# Mutational analysis of a minibinder against a bacterial DUF3303 domain-containing protein

The target was a bacterial DUF3303 domain-containing protein.

Target sequence: MDKETQMLTIFFRHDQSKSLDEIQAHLRANGFWRDFPPEGMEIVSWVVMMGIGHVVTLRLPQSRLRELNMIVEKKAWKAFTTEFYPTYDFLPHYQQFHAEAAARD

Starting binder sequence: SLYEEVYEEAMREYLSDPKNWPGPLTDEELEVLEEIDDPEELIDKALSKDEPSYNLAEIAANAMNEARRRAEEARRRAEEQ

In silico complex, binder last:
Amino acid sequence: MDKETQMLTIFFRHDQSKSLDEIQAHLRANGFWRDFPPEGMEIVSWVVMMGIGHVVTLRLPQSRLRELNMIVEKKAWKAFTTEFYPTYDFLPHYQQFHAEAAARD
Amino acid sequence: SLYEEVYEEAMREYLSDPKNWPGPLTDEELEVLEEIDDPEELIDKALSKDEPSYNLAEIAANAMNEARRRAEEARRRAEEQ
């Protein structure tokens, strides 16, 4: 039985007042690299936006968003500030719009 | 925890203030906001496959991020004591 999933994008913003060594020390102490993302969630993409920080898109069961929120608070503590953005895949919509524009011409 | 308590309070305050809503909402969107005060549940409802509401998803995302910011600040201040 398929469970409903959603995509979520998390911004892990670099605190300019901290060195990279400091940030890694906090991530290590918190267990970030071991525990994030929780088992059962998929990493759709993980990039670094230079000047900003890490941008990670996950796919997860809709029912586990609160769990993820609490884990990120714990694991990114003092290393990053974080923001959550519900995400949807726009590529199919772009393809439809693009095809319609070409046909109209 | 202090984080969770502040998060939940901030979330309710944000969602209940019409100044935080993008533009006019439909009657259906208003009914959902009156029923749901949890942003995770609101996101789930807002992004349902049959009738997604991007206005509600935007409100929920903004509420969640403001609540996270306030809760994080509260925890940081508590640890500085």
């Amino acid at each position: 039985m398929d469970k409903e999933t959603q995509m979520l994008t998390i911004f892990f913003r670099h605190d300019q007042s901290k060195s990279l060594d400091e940030i890694q020390a906090h991530l290590r102490a918190n267990g970030f690299w071991r525990d994030f993302p929780p088992e059962g969630m998929e990493i759709v993409s993980w990039v670094v936006m230079m000047g900003i920080g890490h941008v990670v898109t996950l796919r997860l069961p809709q029912s586990r968003l609160r769990e993820l929120n609490m884990i990120v608070e714990k694991k990114a503590w003092k290393a990053f500030t974080t923001e959550f953005y519900p995400t949807y895949d726009f590529l199919p919509h772009y393809q439809q719009f693009h095809a319609e524009a070409a046909a109209r011409d | 925890s202090l984080y969770e308590e502040v998060y939940e309070e901030a979330m309710r305050e944000y969602l209940s203030d019409p100044k935080n809503w993008p533009g006019p909402l439909t009657d259906e969107e208003l009914e959902v906001l009156e029923e749901i005060d949890d942003p995770e549940e609101l996101i789930d409802k807002a992004l349902s496959k049959d009738e997604p509401s991007y206005n509600l998803a935007e409100i929920a995302a903004n509420a969640m991020n403001e609540a996270r910011r306030r809760a994080e600040e509260a925890r940081r201040r508590a640890e500085e004591q």

All structures and binding effects described here came from computation rather than measurement.

## 1. I43V and E72R

The complex formed with the binder bearing I43V and E72R was predicted to be tighter than the starting complex. In binder helix 3, V43 kept the isoleucine's contact with target P86 and also met L65. In helix 4, R72 stayed against target W77, reached T81 and formed a salt bridge with E73, which binder R75 stopped touching. A positive charge plausibly suited this acidic neighbour, although neither mutation was tested alone. The variant became the incumbent, the design on which further mutations were made.

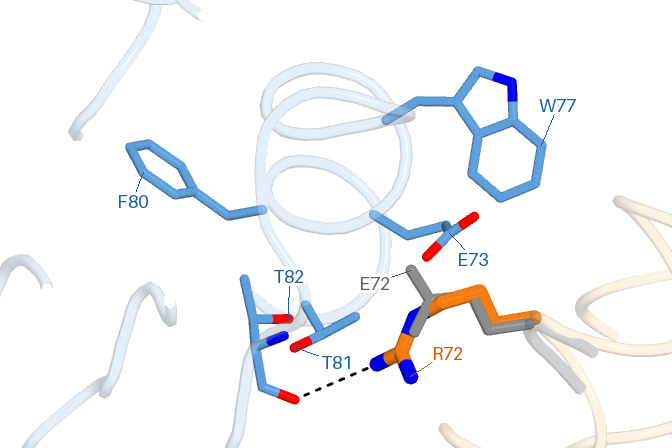
E72R with target E73, W77, T81 and T82, showing the old side chain in gray, the new one in orange and target residues in blue. Each close-up shows one of several predicted models, with close polar atoms joined by dashes; a bond that most other predictions lack is treated as absent in the text.

## 2. M11A, E35S, D44A and R75E

The M11A/E35S/D44A/R75E variant outperformed the incumbent in predicted binding and replaced it. A11 in helix 1 gave up a marginal contact with target R66, while position 35 in helix 2 remained without a stable partner. A44 and E75 still lay against target Q62 and W77, respectively. These nearly unchanged contacts did not explain the gain.

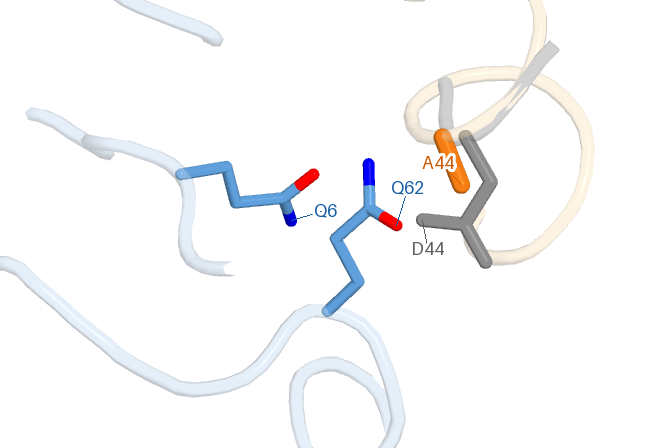
D44A with target Q6 and Q62.

## 3. K49G

With K49G, the design ended up binding better in the model, and the mutation was carried forward. Neither residue at this loop position engaged the target steadily, but binder P52 now rested on target Y88. Glycine's backbone freedom may have allowed the loop to settle there.

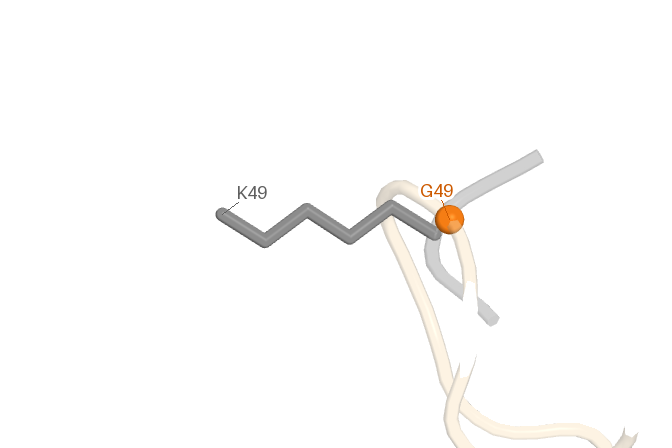
K49G, with no target residue near enough to be drawn.

## 4. A44S, N65E, E75R and E79A

Were A44S, N65E, E75R and E79A adopted, the target would be expected to be held far more weakly, so the incumbent stayed. In helix 4, binder N65 had touched target E83 and hydrogen-bonded to the F84 backbone; E65 instead placed a negative charge beside E83. A79 lost the glutamate's contacts with target W77 and K78. A hydrogen bond from S44 to target Q6 and a salt bridge from R75 to target E73 did not compensate. N65E was a plausible cause, but was not isolated.

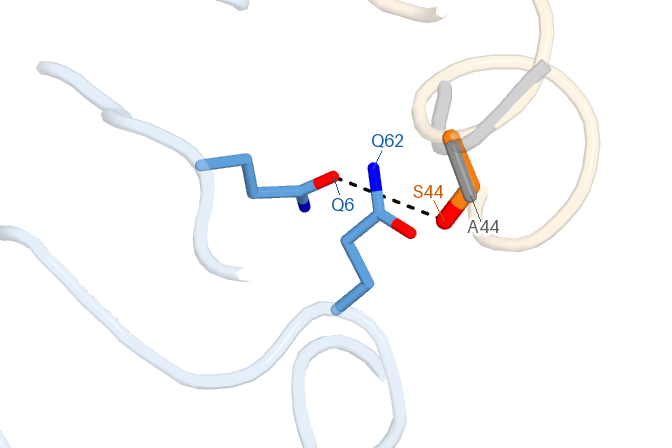
A44S with target Q6 and Q62.

## 5. Y7F and E40D

The complex containing Y7F and E40D was predicted to be looser than the incumbent's, and both were dropped. Binder Y7 in helix 1 had spanned target R66, N69 and M70, hydrogen-bonding to N69. Phenylalanine, lacking the hydroxyl, reached only R66. In helix 3, the shorter D40 preserved the salt bridge to target R66 but also lost a hydrogen bond to N69. Either mutation could have been responsible.

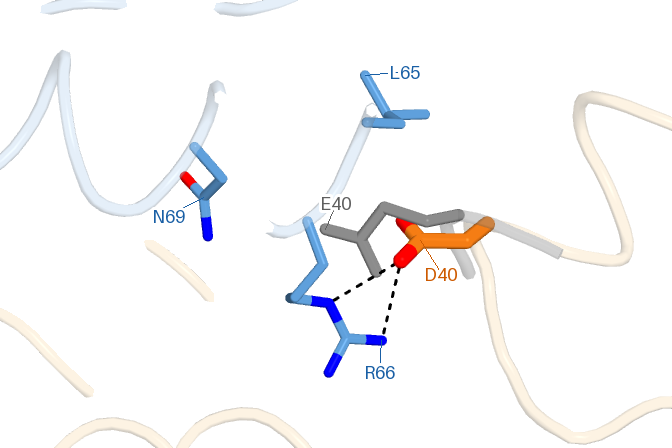
E40D with target L65, R66 and N69.

## 6. Y3L and E79Y

The Y3L/E79Y variant's computed binding paralleled that of the incumbent, which was retained. L3 in helix 1 kept the contact with target E73 but not M70. Near the end of helix 4, Y79 only grazed target K78, where glutamate had made a salt bridge as well as a hydrogen bond to W77. These contacts appeared dispensable, unless the mutations offset each other.

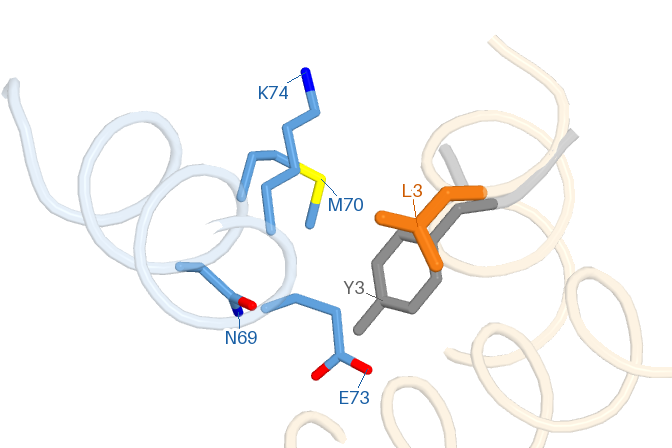
Y3L with target N69, M70, E73 and K74.

## 7. R68K and R72Q

As for R68K and R72Q, the design was predicted to bind about as well as before, and neither was kept. K68 in helix 4 maintained hydrogen bonds to target N69 and T82, while Q72 stayed against target W77 and hydrogen-bonded to E73. Both arginines' salt bridges to E73 disappeared, suggesting that long hydrogen-bond donors could suffice here without charge pairing.

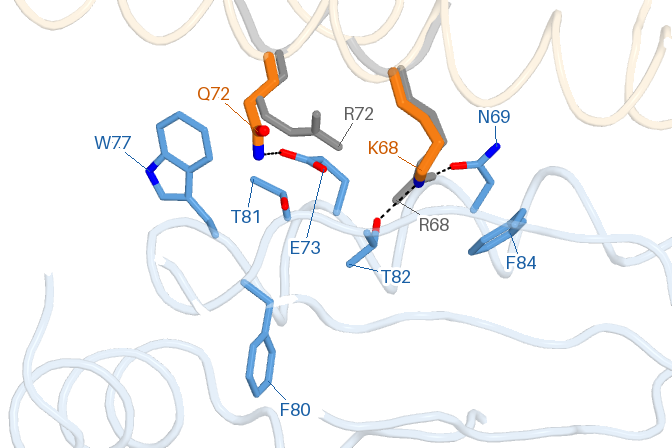
R68K and R72Q with target N69, E73, W77, T82 and F84.

## 8. E79D

With E79D in place, the target would be held about equally tightly according to the model, so E79 remained. The shorter acid still paired with target K78 but no longer reached W77, and binder R72 also left that tryptophan. These particular contacts with W77 thus seemed to contribute little.

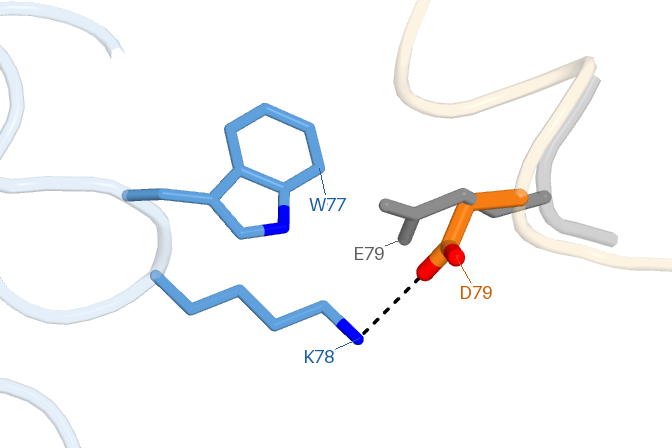
E79D with target W77 and K78.

## 9. A61W

The complex with the binder bearing A61W was predicted to be far looser, and the mutation was rejected. Like alanine, tryptophan at this helix 4 position lay against target P86. However, binder V43 lost target P86, L47 lost target Q6, and E4 lost target M70. The bulky ring probably displaced the surrounding interface where a methyl group had permitted a close fit.

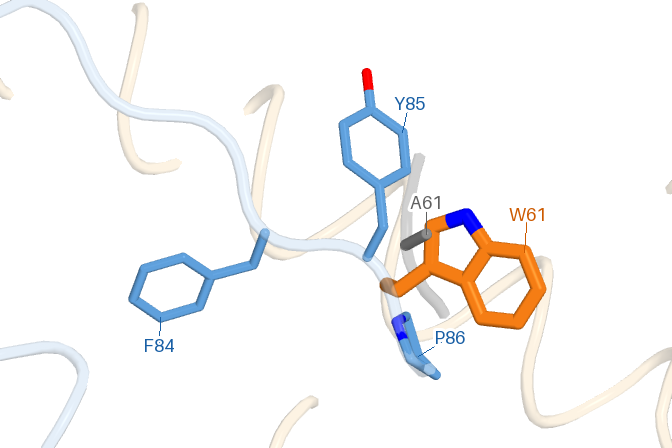
A61W with target F84, Y85 and P86.

## 10. N65W

The N65W variant greatly underperformed the incumbent in predicted binding and was discarded. The binder could not be placed reliably on the target, so no new contacts could be assigned. Tryptophan presumably could not reproduce the compact amide's hydrogen bond to the target strand backbone at F84.

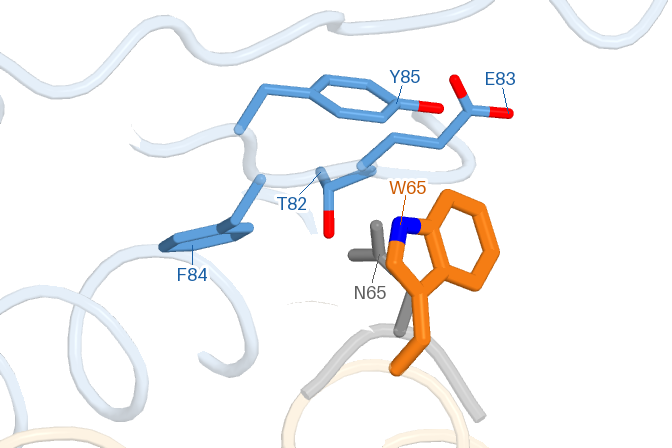
N65W with target T82, E83, F84 and Y85.

## 11. Y3R, E40W, R68H and R72H

With Y3R, E40W, R68H and R72H, modelled binding ended up far worse, and none was retained. The replaced residues had engaged much of the site, including target R66, N69, M70, E73 and T82. The variant's binding geometry was too uncertain to interpret, and the loss could not be traced to any one mutation.

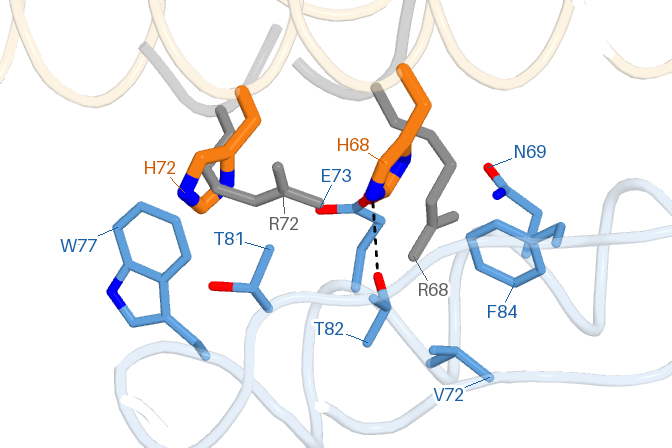
R68H and R72H with target N69, E73, W77, T82 and F84.

## 12. Y7E

Adopting Y7E would leave the target held much more weakly by prediction, so Y7 stayed. Glutamate hydrogen-bonded to target N69, as tyrosine had, and gained a salt bridge with R66, while binder E8 lost its own bridge to that arginine. The ring's packing across target R66, N69 and M70 was gone. Polar bonding apparently could not substitute for that broad aromatic surface.

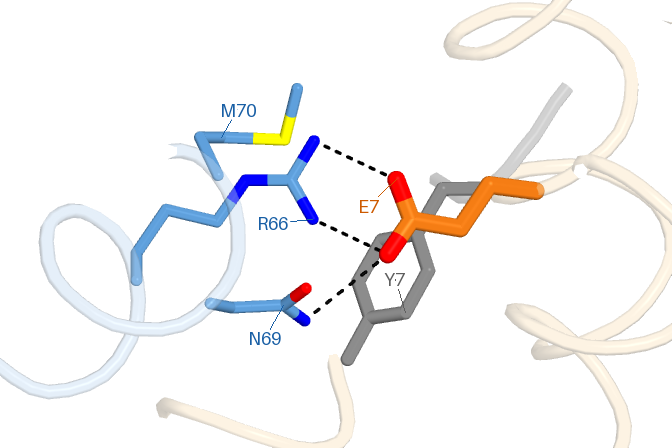
Y7E with target R66, N69 and M70.

## 13. N65L

The complex carrying N65L was computed to be far looser than the incumbent's, and the mutation was set aside. No dependable binding arrangement emerged. Leucine is close to asparagine in size but has no polar group, which suggested that the hydrogen bond to the target F84 backbone mattered beyond simple fit.

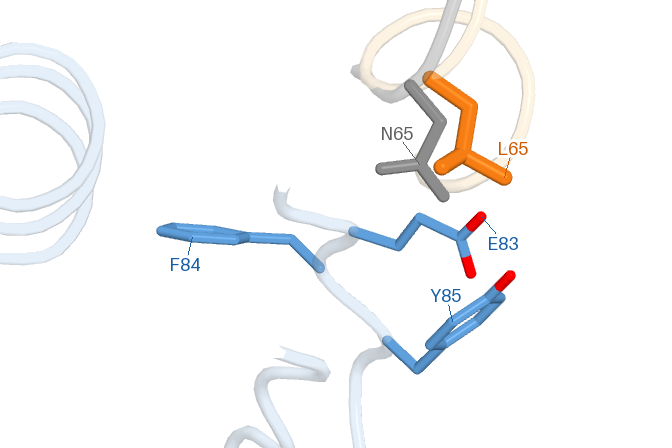
N65L with target E83, F84 and Y85.

## 14. E40D and V43L

The E40D/V43L variant's predicted binding fell far short of the incumbent's, and it was not kept. D40 again paired with target R66 without bonding to N69. L43 touched target P86 but not L65, while binder Y7, L47 and P52 lost target M70, Q6 and Y88, respectively. The larger leucine may have shifted helix 3, although its effect was inseparable from that of E40D.

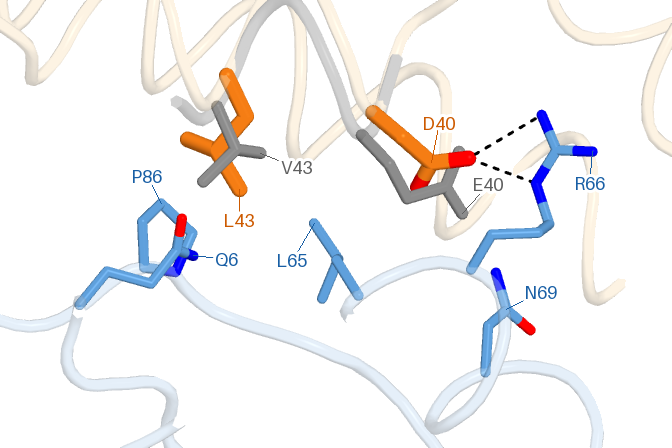
E40D and V43L with target Q6, L65, R66, N69 and P86.

## 15. N65Y and R72N

As for N65Y and R72N, the design was expected to bind far worse, leaving the incumbent in place. Its position on the target was unresolved. The result fitted the earlier losses on replacing binder N65, though removing R72, a partner of target E73, W77 and T82, may also have contributed.

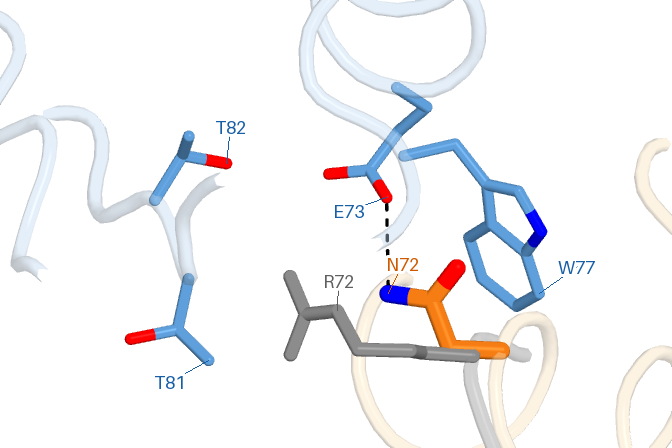
R72N with target E73, W77, T81 and T82.

## 16. E8S, E40D, P52V and E79R

Were E8S, E40D, P52V and E79R adopted, the predicted hold on the target would weaken, so none advanced. S8 in helix 1 gave up a salt bridge with target R66, D40 lacked the bond to N69, and binder Y7 no longer lay against N69 or M70. V52 preserved the contact with target Y88, and R79 touched target W77 without pairing with K78. Erosion of the contacts around target R66 and N69 was one possible explanation.

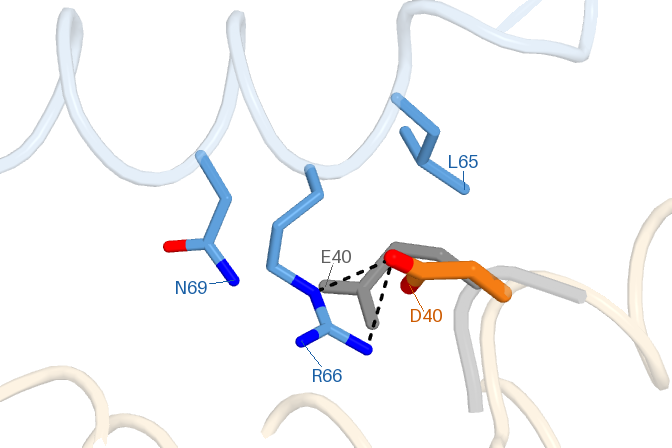
E40D with target L65, R66 and N69.

## 17. E4D and E40D

The complex formed with E4D and E40D was predicted to be much looser, and both were rejected. Binder E4 in helix 1 had rested on target M70, whereas D4 only brushed M70 and R66. D40 kept its salt bridge to R66, but binder Y7 lost its packing against target N69 and M70, and V43 left target L65. Since charge was conserved, side-chain reach probably mattered at one or both positions.

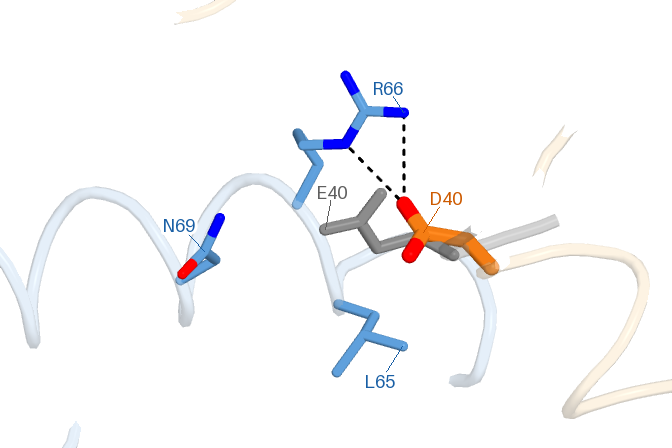
E40D with target L65, R66 and N69.

## 18. P24G and D37E

The P24G/D37E variant outperformed the incumbent in computed binding and succeeded it. Neither loop position contacted the target consistently, before or after mutation. Binder Y3 gained a hydrogen bond to target N69, while E40 lost its bond to that residue and R68 lost its bond to the N69 backbone. These shifts offered no clear explanation for the improvement.

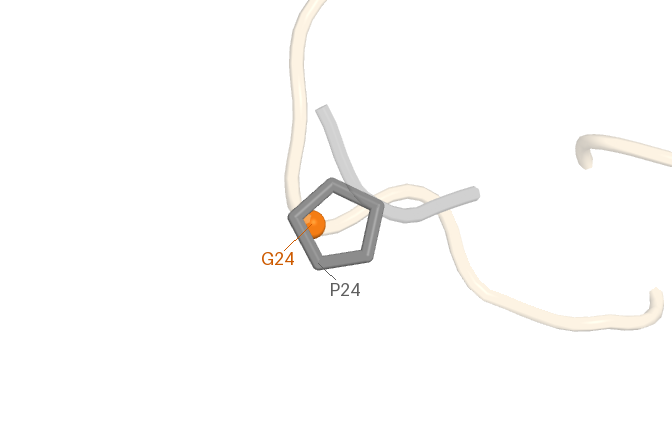
P24G, with no target residue near enough to be drawn.

## Final design and target preferences

Variant 18 was the best overall and was predicted to bind far better than the starting design. It carried M11A, P24G, E35S, D37E, I43V, D44A, K49G, E72R and R75E.

Final binder sequence: SLYEEVYEEAAREYLSDPKNWPGGLTDEELEVLESIEDPEELVAKALSGDEPSYNLAEIAANAMNEARRRAREAERRAEEQ

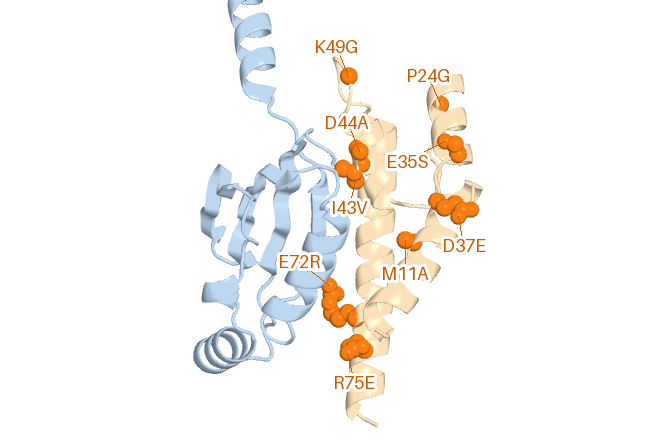
The final complex, with the target in pale blue, the binder in pale orange and side chains differing from the start as orange spheres.

Along the target strand from E83 to P86, the predictions favored asparagine at binder position 65, bonded to the F84 backbone, and a small alanine at 61 against P86. Valine at 43 fitted between target L65 and P86. Every variant with an acidic, aliphatic or aromatic replacement at binder position 65 fared far worse, as did tryptophan at 61.

On the target helix bearing R66, N69 and M70, they favored tyrosine at binder position 7, supported by glutamates at 4, 8 and 40. Exchanging the ring for an acid was strongly disfavored. Shortening the glutamates also appeared best avoided, although it was tested only in combinations.

Near target E73 and T82, long hydrogen-bond donors suited binder positions 68 and 72, whether paired arginines or lysine with glutamine, while positions 3 and 79 tolerated some substitution. Outside the direct contacts, the predictions favored glycine at loop position 49 and the combination of G24 with E37.